The target is a transcriptional activator from Rhodobacterales, possibly a single domain of it.

Target sequence: MVNVPSVRDLLSAVAAHSDWHFAIGVRIRFANPTLLYQTYPQEWVNLYAEKAMIFVDPTVRWGLEHPGICRWSELRDMDEQGVMEKAAEYGLRYGLVVSVGEASARTLGFFCRNDRELDDAEAQFALEHVQRLHDLTDGIAKSSEAQLAELRNLGATLRH

Starting binder sequence: MKLSEKQLEWLRKAKEEIKEAAEKRGIPGAEDFIEELEDIIEEAENGEIDEAIYSAIHQYHDFLVEKNQ

Predicted complex (target, then binder):
Amino acid sequence: MVNVPSVRDLLSAVAAHSDWHFAIGVRIRFANPTLLYQTYPQEWVNLYAEKAMIFVDPTVRWGLEHPGICRWSELRDMDEQGVMEKAAEYGLRYGLVVSVGEASARTLGFFCRNDRELDDAEAQFALEHVQRLHDLTDGIAKSSEAQLAELRNLGATLRH
Amino acid sequence: MKLSEKQLEWLRKAKEEIKEAAEKRGIPGAEDFIEELEDIIEEAENGEIDEAIYSAIHQYHDFLVEKNQ
Repeated sequence: MVNVPSVRDLLSAVAAHSDWHFAIGVRIRFANPTLLYQTYPQEWVNLYAEKAMIFVDPTVRWGLEHPGICRWSELRDMDEQGVMEKAAEYGLRYGLVVSVGEASARTLGFFCRNDRELDDAEAQFALEHVQRLHDLTDGIAKSSEAQLAELRNLGATLRH
Repeated sequence: MKLSEKQLEWLRKAKEEIKEAAEKRGIPGAEDFIEELEDIIEEAENGEIDEAIYSAIHQYHDFLVEKNQ
């Protein structure tokens, strides 16, 4: 059973830590996260979904294939469809991807700023909190639909 | 969800169409998705799968096979 208050507190801490945008996809299978928490501009979210960018996003591909941290700038040569260039138009310019968990159910975190690359403290914070969220959601496969709805609703409180 | 025989038949056909389309278009990362799809088909043949996963496979198929630029 997933501890909903712990997840809420974690998301609040992440949102307050830096002047950044983030997206965290929990326990992903076939590019489909069990939970998705994000602060990205809604116009970008809509475009990304409309164009099915998840299937051609090099940061997603890297995260599904590798554990660890990778800066988006290191993946520029893998961005054949220009996903990162388009994201920069929406203020998502400098970022990193964090990947934790086993290949069969990775949790990915994407953290970005418009003004500069994330520093080492921000990168370490991101890694620790994505790992923590992954651990907190270990029992999610056994969650009721009501509990899943409660967890999903936490995303609505991230913005304000 | 428990897939009908027609839905299972669609999944098997979709896998082959995805494989062909990804190779033809040179879409990177498709090999991993095809491997996942093989596992999902086996699960669906032996029981139930998540409706969200079934929907995600339709989205990928639309992206690679039916959506033409």

All structures and binding outcomes described here are computed predictions, not measurements.

The first variant changes phenylalanine 63 to tyrosine in the binder's third helix. With this mutation in place, the binder is predicted to bind far worse. Phe63 rests against the target's Ala52, Phe55 and Val56, whereas the variant cannot be placed reliably on the target. Tyrosine adds only a hydroxyl, which may be costly to bury among these nonpolar side chains. The starting design remains the current lead.

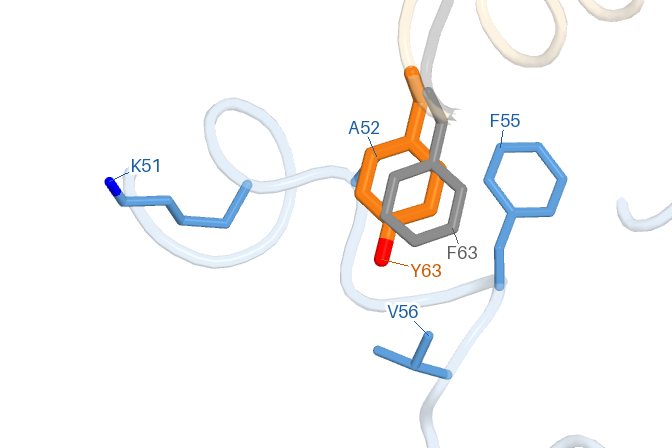
Phenylalanine 63 to tyrosine is overlaid on the earlier pose, with the old side chain gray, the new one orange, and target residues Lys51, Ala52, Phe55 and Val56 blue. These views use one predicted model apiece and draw its polar contacts as dashes; the text follows the consensus of the predictions, so the two can differ.

The binder bearing isoleucine 40 to asparagine, in its second helix, is expected to stick far less well than the current lead. Ile40 lies against Phe30 in a target loop, and with asparagine no dependable binding arrangement emerges. A small polar amide is probably a poor substitute for hydrocarbon beside an aromatic ring.

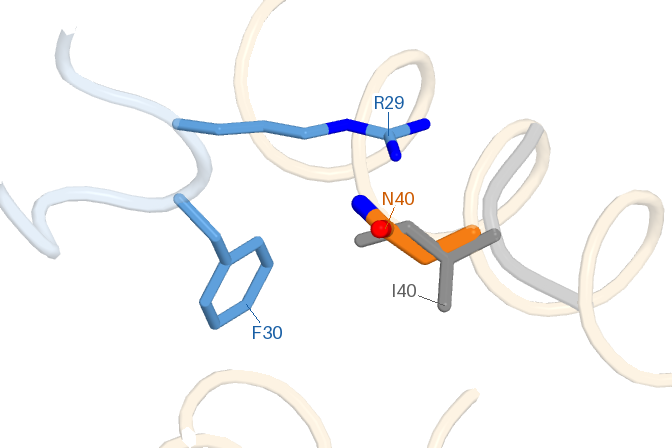
Isoleucine 40 to asparagine is overlaid on the earlier pose beside target Arg29 and Phe30.

In the model, mutating glutamine 59 to tyrosine in the third helix appears to leave the binder much worse at binding. Gln59 only grazes the target's Phe55, yet the variant has no convincing docked position. That slight original contact does not explain the loss, though a bulky ring may not fit here.

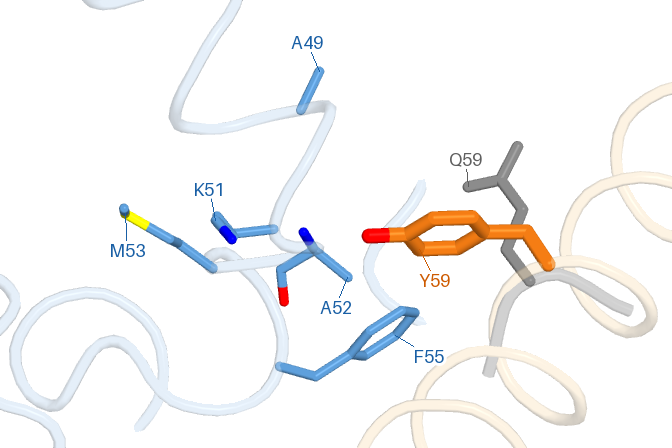
Glutamine 59 to tyrosine is overlaid on the earlier pose near target Lys51, Ala52, Met53 and Phe55.

With phenylalanine 33 changed to tyrosine in the second helix, the binder is predicted to bind better. Both rings nestle against the target's Phe30, Ala31 and Phe55. Tyrosine thus preserves the aromatic packing, although the unchanged contacts do not reveal why its hydroxyl helps. This variant becomes the current lead, and Tyr33 is carried forward.

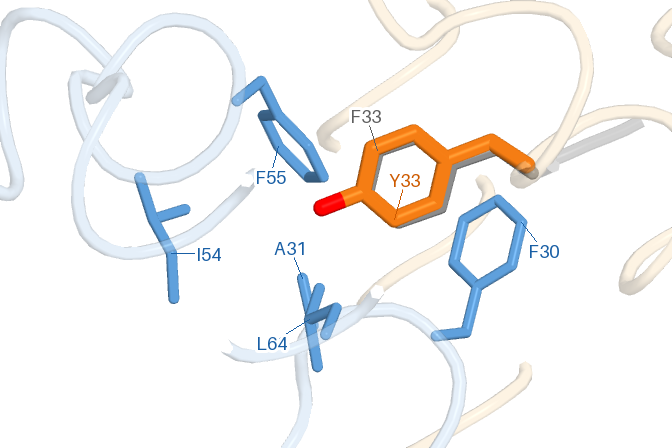
Phenylalanine 33 to tyrosine is shown with target Phe30, Ala31, Ile54, Phe55 and Leu64.

The variant carrying isoleucine 40 to tyrosine in the second helix is expected to hold the target far more weakly than the current lead. Isoleucine's contact with target Phe30 gives way to a complex too uncertain to interpret. Since asparagine also fares badly, the position seems to need both nonpolar character and moderate size.

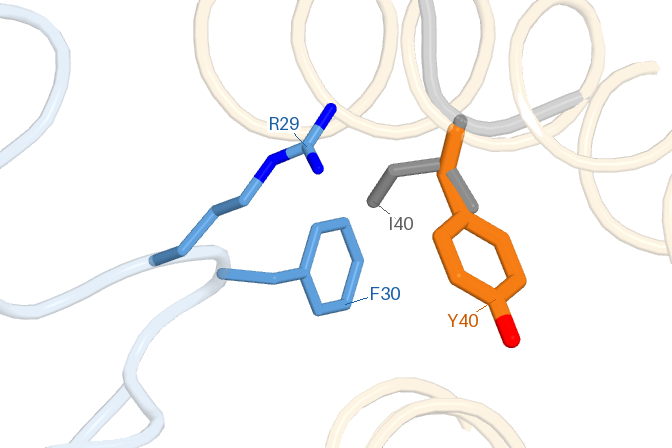
Isoleucine 40 to tyrosine is superimposed on the earlier pose beside target Arg29 and Phe30.

As modelled, changing isoleucine 57 to phenylalanine in the third helix leaves the binder much poorer at binding. Ile57 is another neighbour of target Phe30, and the variant finds no reliable fit. Both side chains are hydrophobic, so the likely difficulty is shape: a broad, rigid ring may crowd the space that Phe30 occupies.

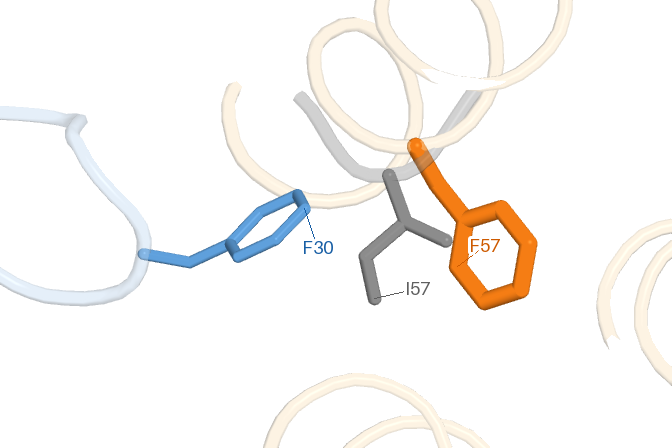
Isoleucine 57 to phenylalanine is shown with target Phe30.

With leucine 37 mutated to valine in the second helix, predicted binding is worse. Leu37 only brushes target Phe30, while Val37 packs against it, so the contacts do not account for the decline. One possibility is that valine, which branches next to the backbone, supports the helix less well than leucine.

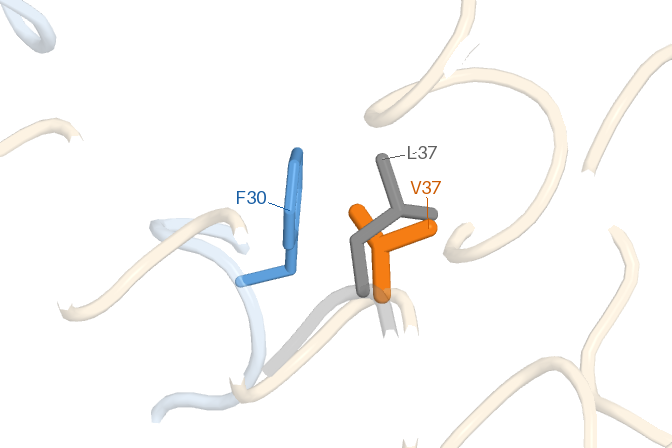
Leucine 37 to valine is shown with target Phe30.

The binder bearing glutamate 43 to glutamine, in the second helix, is expected to stick less well than the current lead. Glu43 forms a salt bridge with Arg29 on the target loop, but Gln43 hardly reaches that residue. Because glutamine is nearly the same size and is neutral, the comparison points to the value of the negative charge.

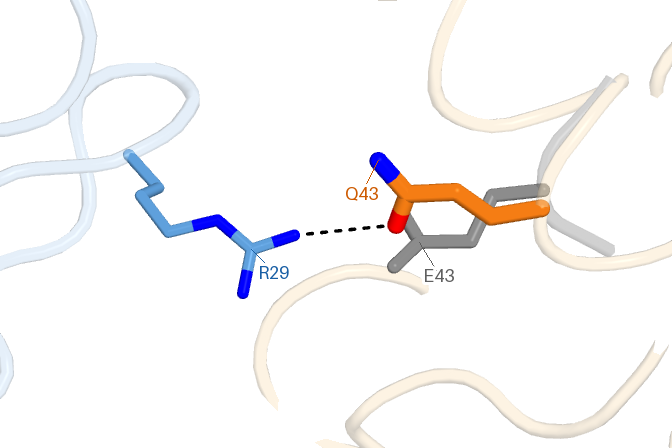
Glutamate 43 to glutamine is shown with target Arg29.

In the model, changing glutamate 43 to tyrosine appears to make the binder far worse at binding. Where glutamate pairs with target Arg29, tyrosine yields no trustworthy complex. An aromatic ring can associate with arginine, but here it seems unable to replace a charged partner.

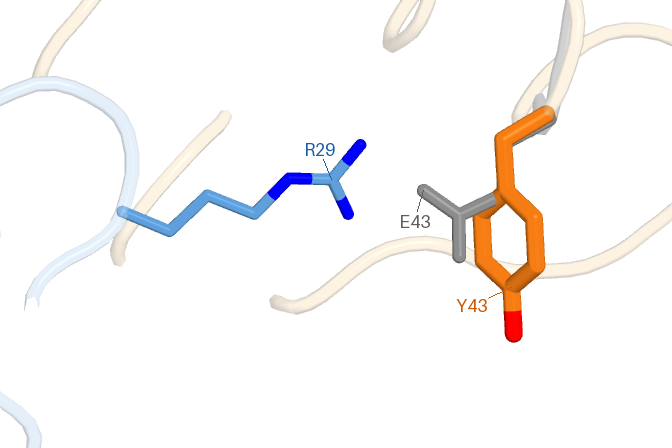
Glutamate 43 to tyrosine is overlaid on the earlier pose beside target Arg29.

With phenylalanine 63 changed to tryptophan in the third helix, the binder is predicted to bind about as well as before. In the current lead, Phe63 contacts target Phe55 and Val56, and Trp63 keeps both while also reaching Ala52. This nonpolar patch apparently accepts a larger ring without rewarding it. Phe63 is retained.

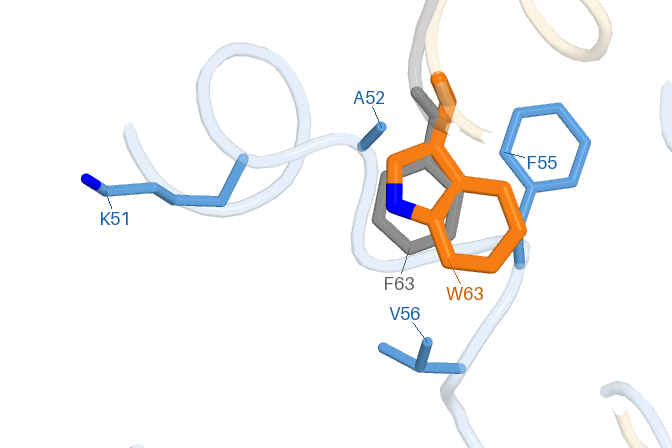
Phenylalanine 63 to tryptophan is shown with target Lys51, Ala52, Phe55 and Val56.

The variant carrying glutamate 43 to aspartate in the second helix is expected to hold the target far less well than the current lead. Both residues form a salt bridge with target Arg29, so the contacts alone leave the drop unexplained. Aspartate is one methylene shorter and less suited to helices, and it may make the same pairing at a greater structural cost.

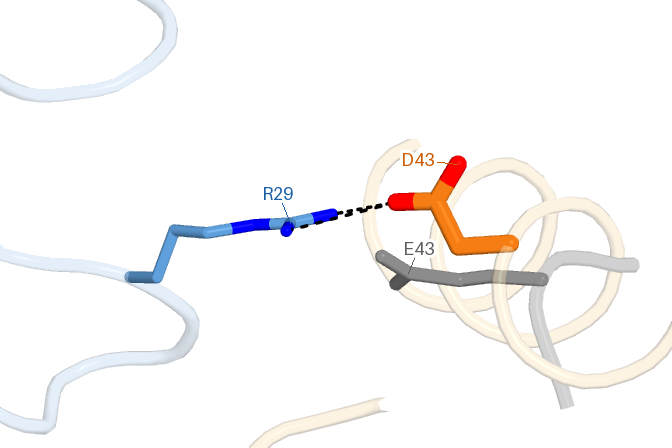
Glutamate 43 to aspartate is shown with target Arg29.

As modelled, mutating glutamate 43 to glycine leaves a much weaker binder. The side chain that pairs with target Arg29 is gone, and no well-defined complex is found. Glycine's flexibility may also loosen the second helix, which carries several other interface residues.

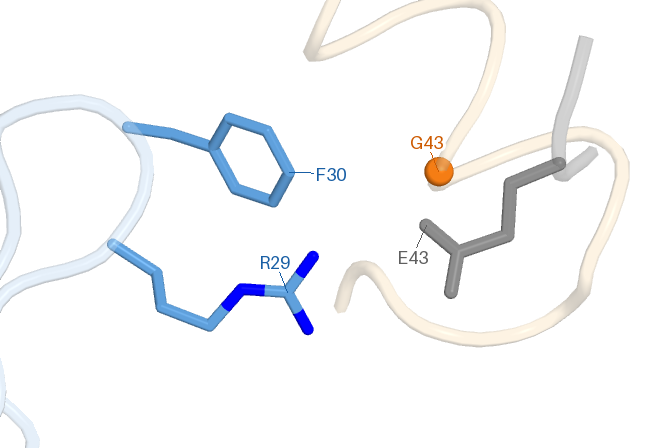
Glutamate 43 to glycine is superimposed on the earlier pose near target Arg29 and Phe30.

With phenylalanine 63 changed to tyrosine again, now alongside Tyr33, the binder is predicted to bind far worse. Packing against target Phe55 and Val56 once more gives way to an uncertain placement. Since the larger tryptophan is tolerated, the hydroxyl at the ring's tip is a likelier cause than overall bulk. The same substitution helps at position 33, which shows how much its effect depends on the surroundings.

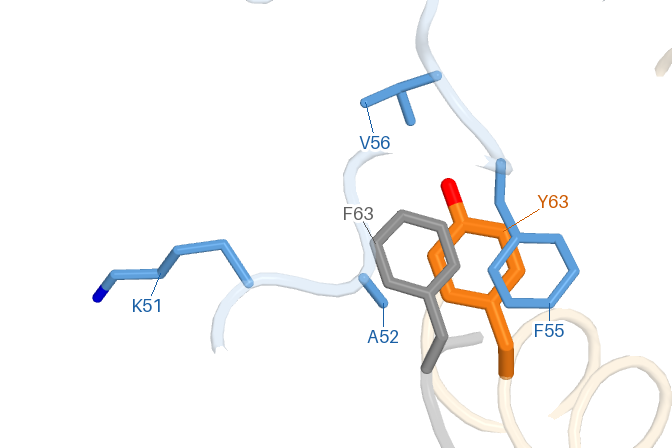
Phenylalanine 63 to tyrosine is shown with target Lys51, Ala52, Phe55 and Val56.

The binder bearing tyrosine 33 to valine, in the second helix, is expected to stick far more weakly than the current lead. Tyr33 spans target Phe30, Ala31 and Phe55, whereas the valine variant lacks a credible docked position. Valine is probably too short to bridge the target's loop and the helix that carries Phe55.

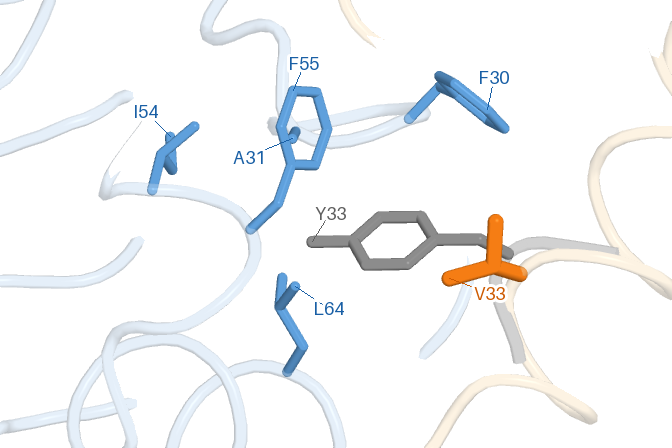
Tyrosine 33 to valine is overlaid on the earlier pose with target Phe30, Ala31, Ile54, Phe55 and Leu64.

In the model, changing leucine 37 to methionine in the second helix appears to leave the binder better at binding. Leucine's glancing contact with target Phe30 becomes close packing with Met37. Valine also gains that contact yet fares worse, so the benefit may lie in how a flexible, unbranched side chain reaches the ring while still suiting the helix. This variant, with Tyr33 and Met37, becomes the current lead.

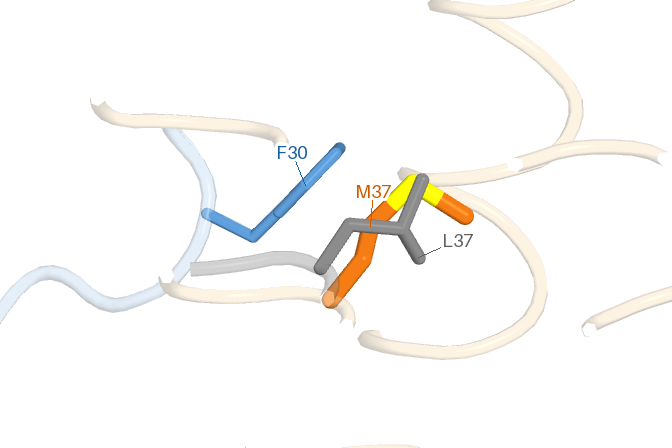
Leucine 37 to methionine is shown with target Phe30.

With isoleucine 40 mutated to valine in the second helix, predicted binding is far worse. In the current lead, Ile40 lies against both Arg29 and Phe30 of the target. Val40 loses Phe30 and only skims Arg29. Valine is similarly nonpolar and branched, which suggests that the reach of a single extra carbon matters here.

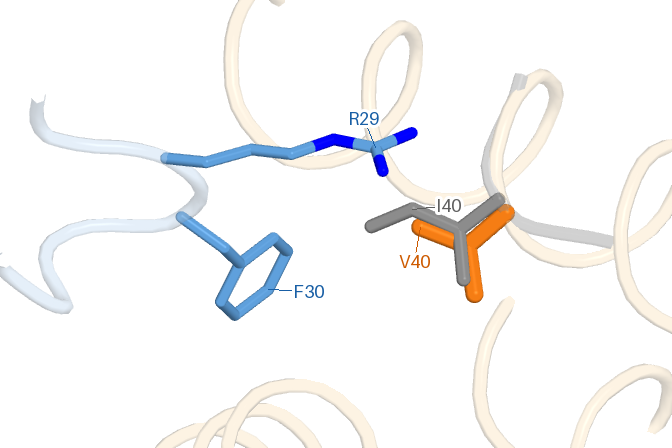
Isoleucine 40 to valine is shown with target Arg29 and Phe30.

The variant carrying tyrosine 33 to isoleucine in the second helix is expected to hold the target far less well than the current lead. Ile33 keeps target Phe30 but exchanges Ala31 and Phe55 for Ala103 as the binder shifts. The binder's Glu36 loses its hydrogen bond to the Phe30 backbone and takes over from Glu43 in the salt bridge with target Arg29. The binder's Asp32 also moves away from the like-charged target Glu65, but any relief evidently falls short. An aromatic ring at position 33 may therefore help set the orientation of the whole binder.

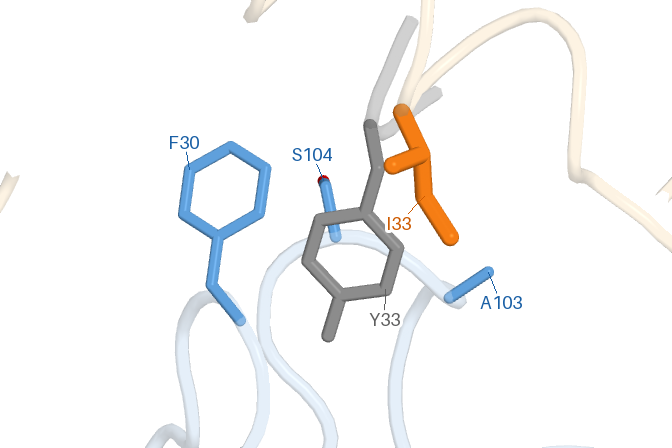
Tyrosine 33 to isoleucine is shown with the old binder overlaid on the new pose, near target Phe30, Ala103 and Ser104.

The best design overall combines phenylalanine 33 to tyrosine with leucine 37 to methionine. It is predicted to bind far better than the starting design, and its interface is modelled with confidence.

Final binder sequence: MKLSEKQLEWLRKAKEEIKEAAEKRGIPGAEDYIEEMEDIIEEAENGEIDEAIYSAIHQYHDFLVEKNQ

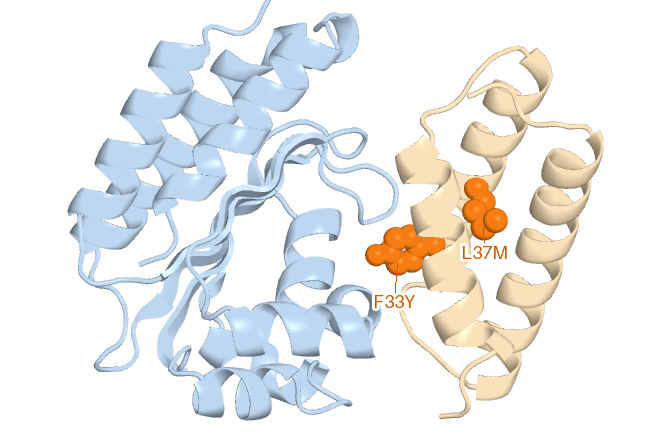
The whole final complex is shown with the target pale blue, the binder pale orange, and the mutated side chains Tyr33 and Met37 as orange spheres.

The predictions favor a binder that surrounds the target's Phe30 and covers its Phe55 with closely fitted, largely nonpolar side chains. On the binder, Tyr33 and Tyr60 touch both rings, while Met37, Ile40 and Ile57 gather around Phe30. Among the residues tried, position 33 needs an aromatic ring, preferably tyrosine, position 37 does best with methionine, and positions 40 and 57 favor isoleucine. Position 63 accepts phenylalanine or tryptophan against target Ala52, Phe55 and Val56.

Beside this core, the predictions favor glutamate at position 43, apparently for both its charge and its reach toward target Arg29. The binder's Glu36 hydrogen-bonds to the backbone of target Phe30, although its contribution, like that of Tyr60, is untested. The substitutions to avoid are branched aliphatic residues at 33, valine at 37, smaller, polar or aromatic residues at 40, neutral or shorter ones at 43, phenylalanine at 57, and tyrosine at 59 or 63.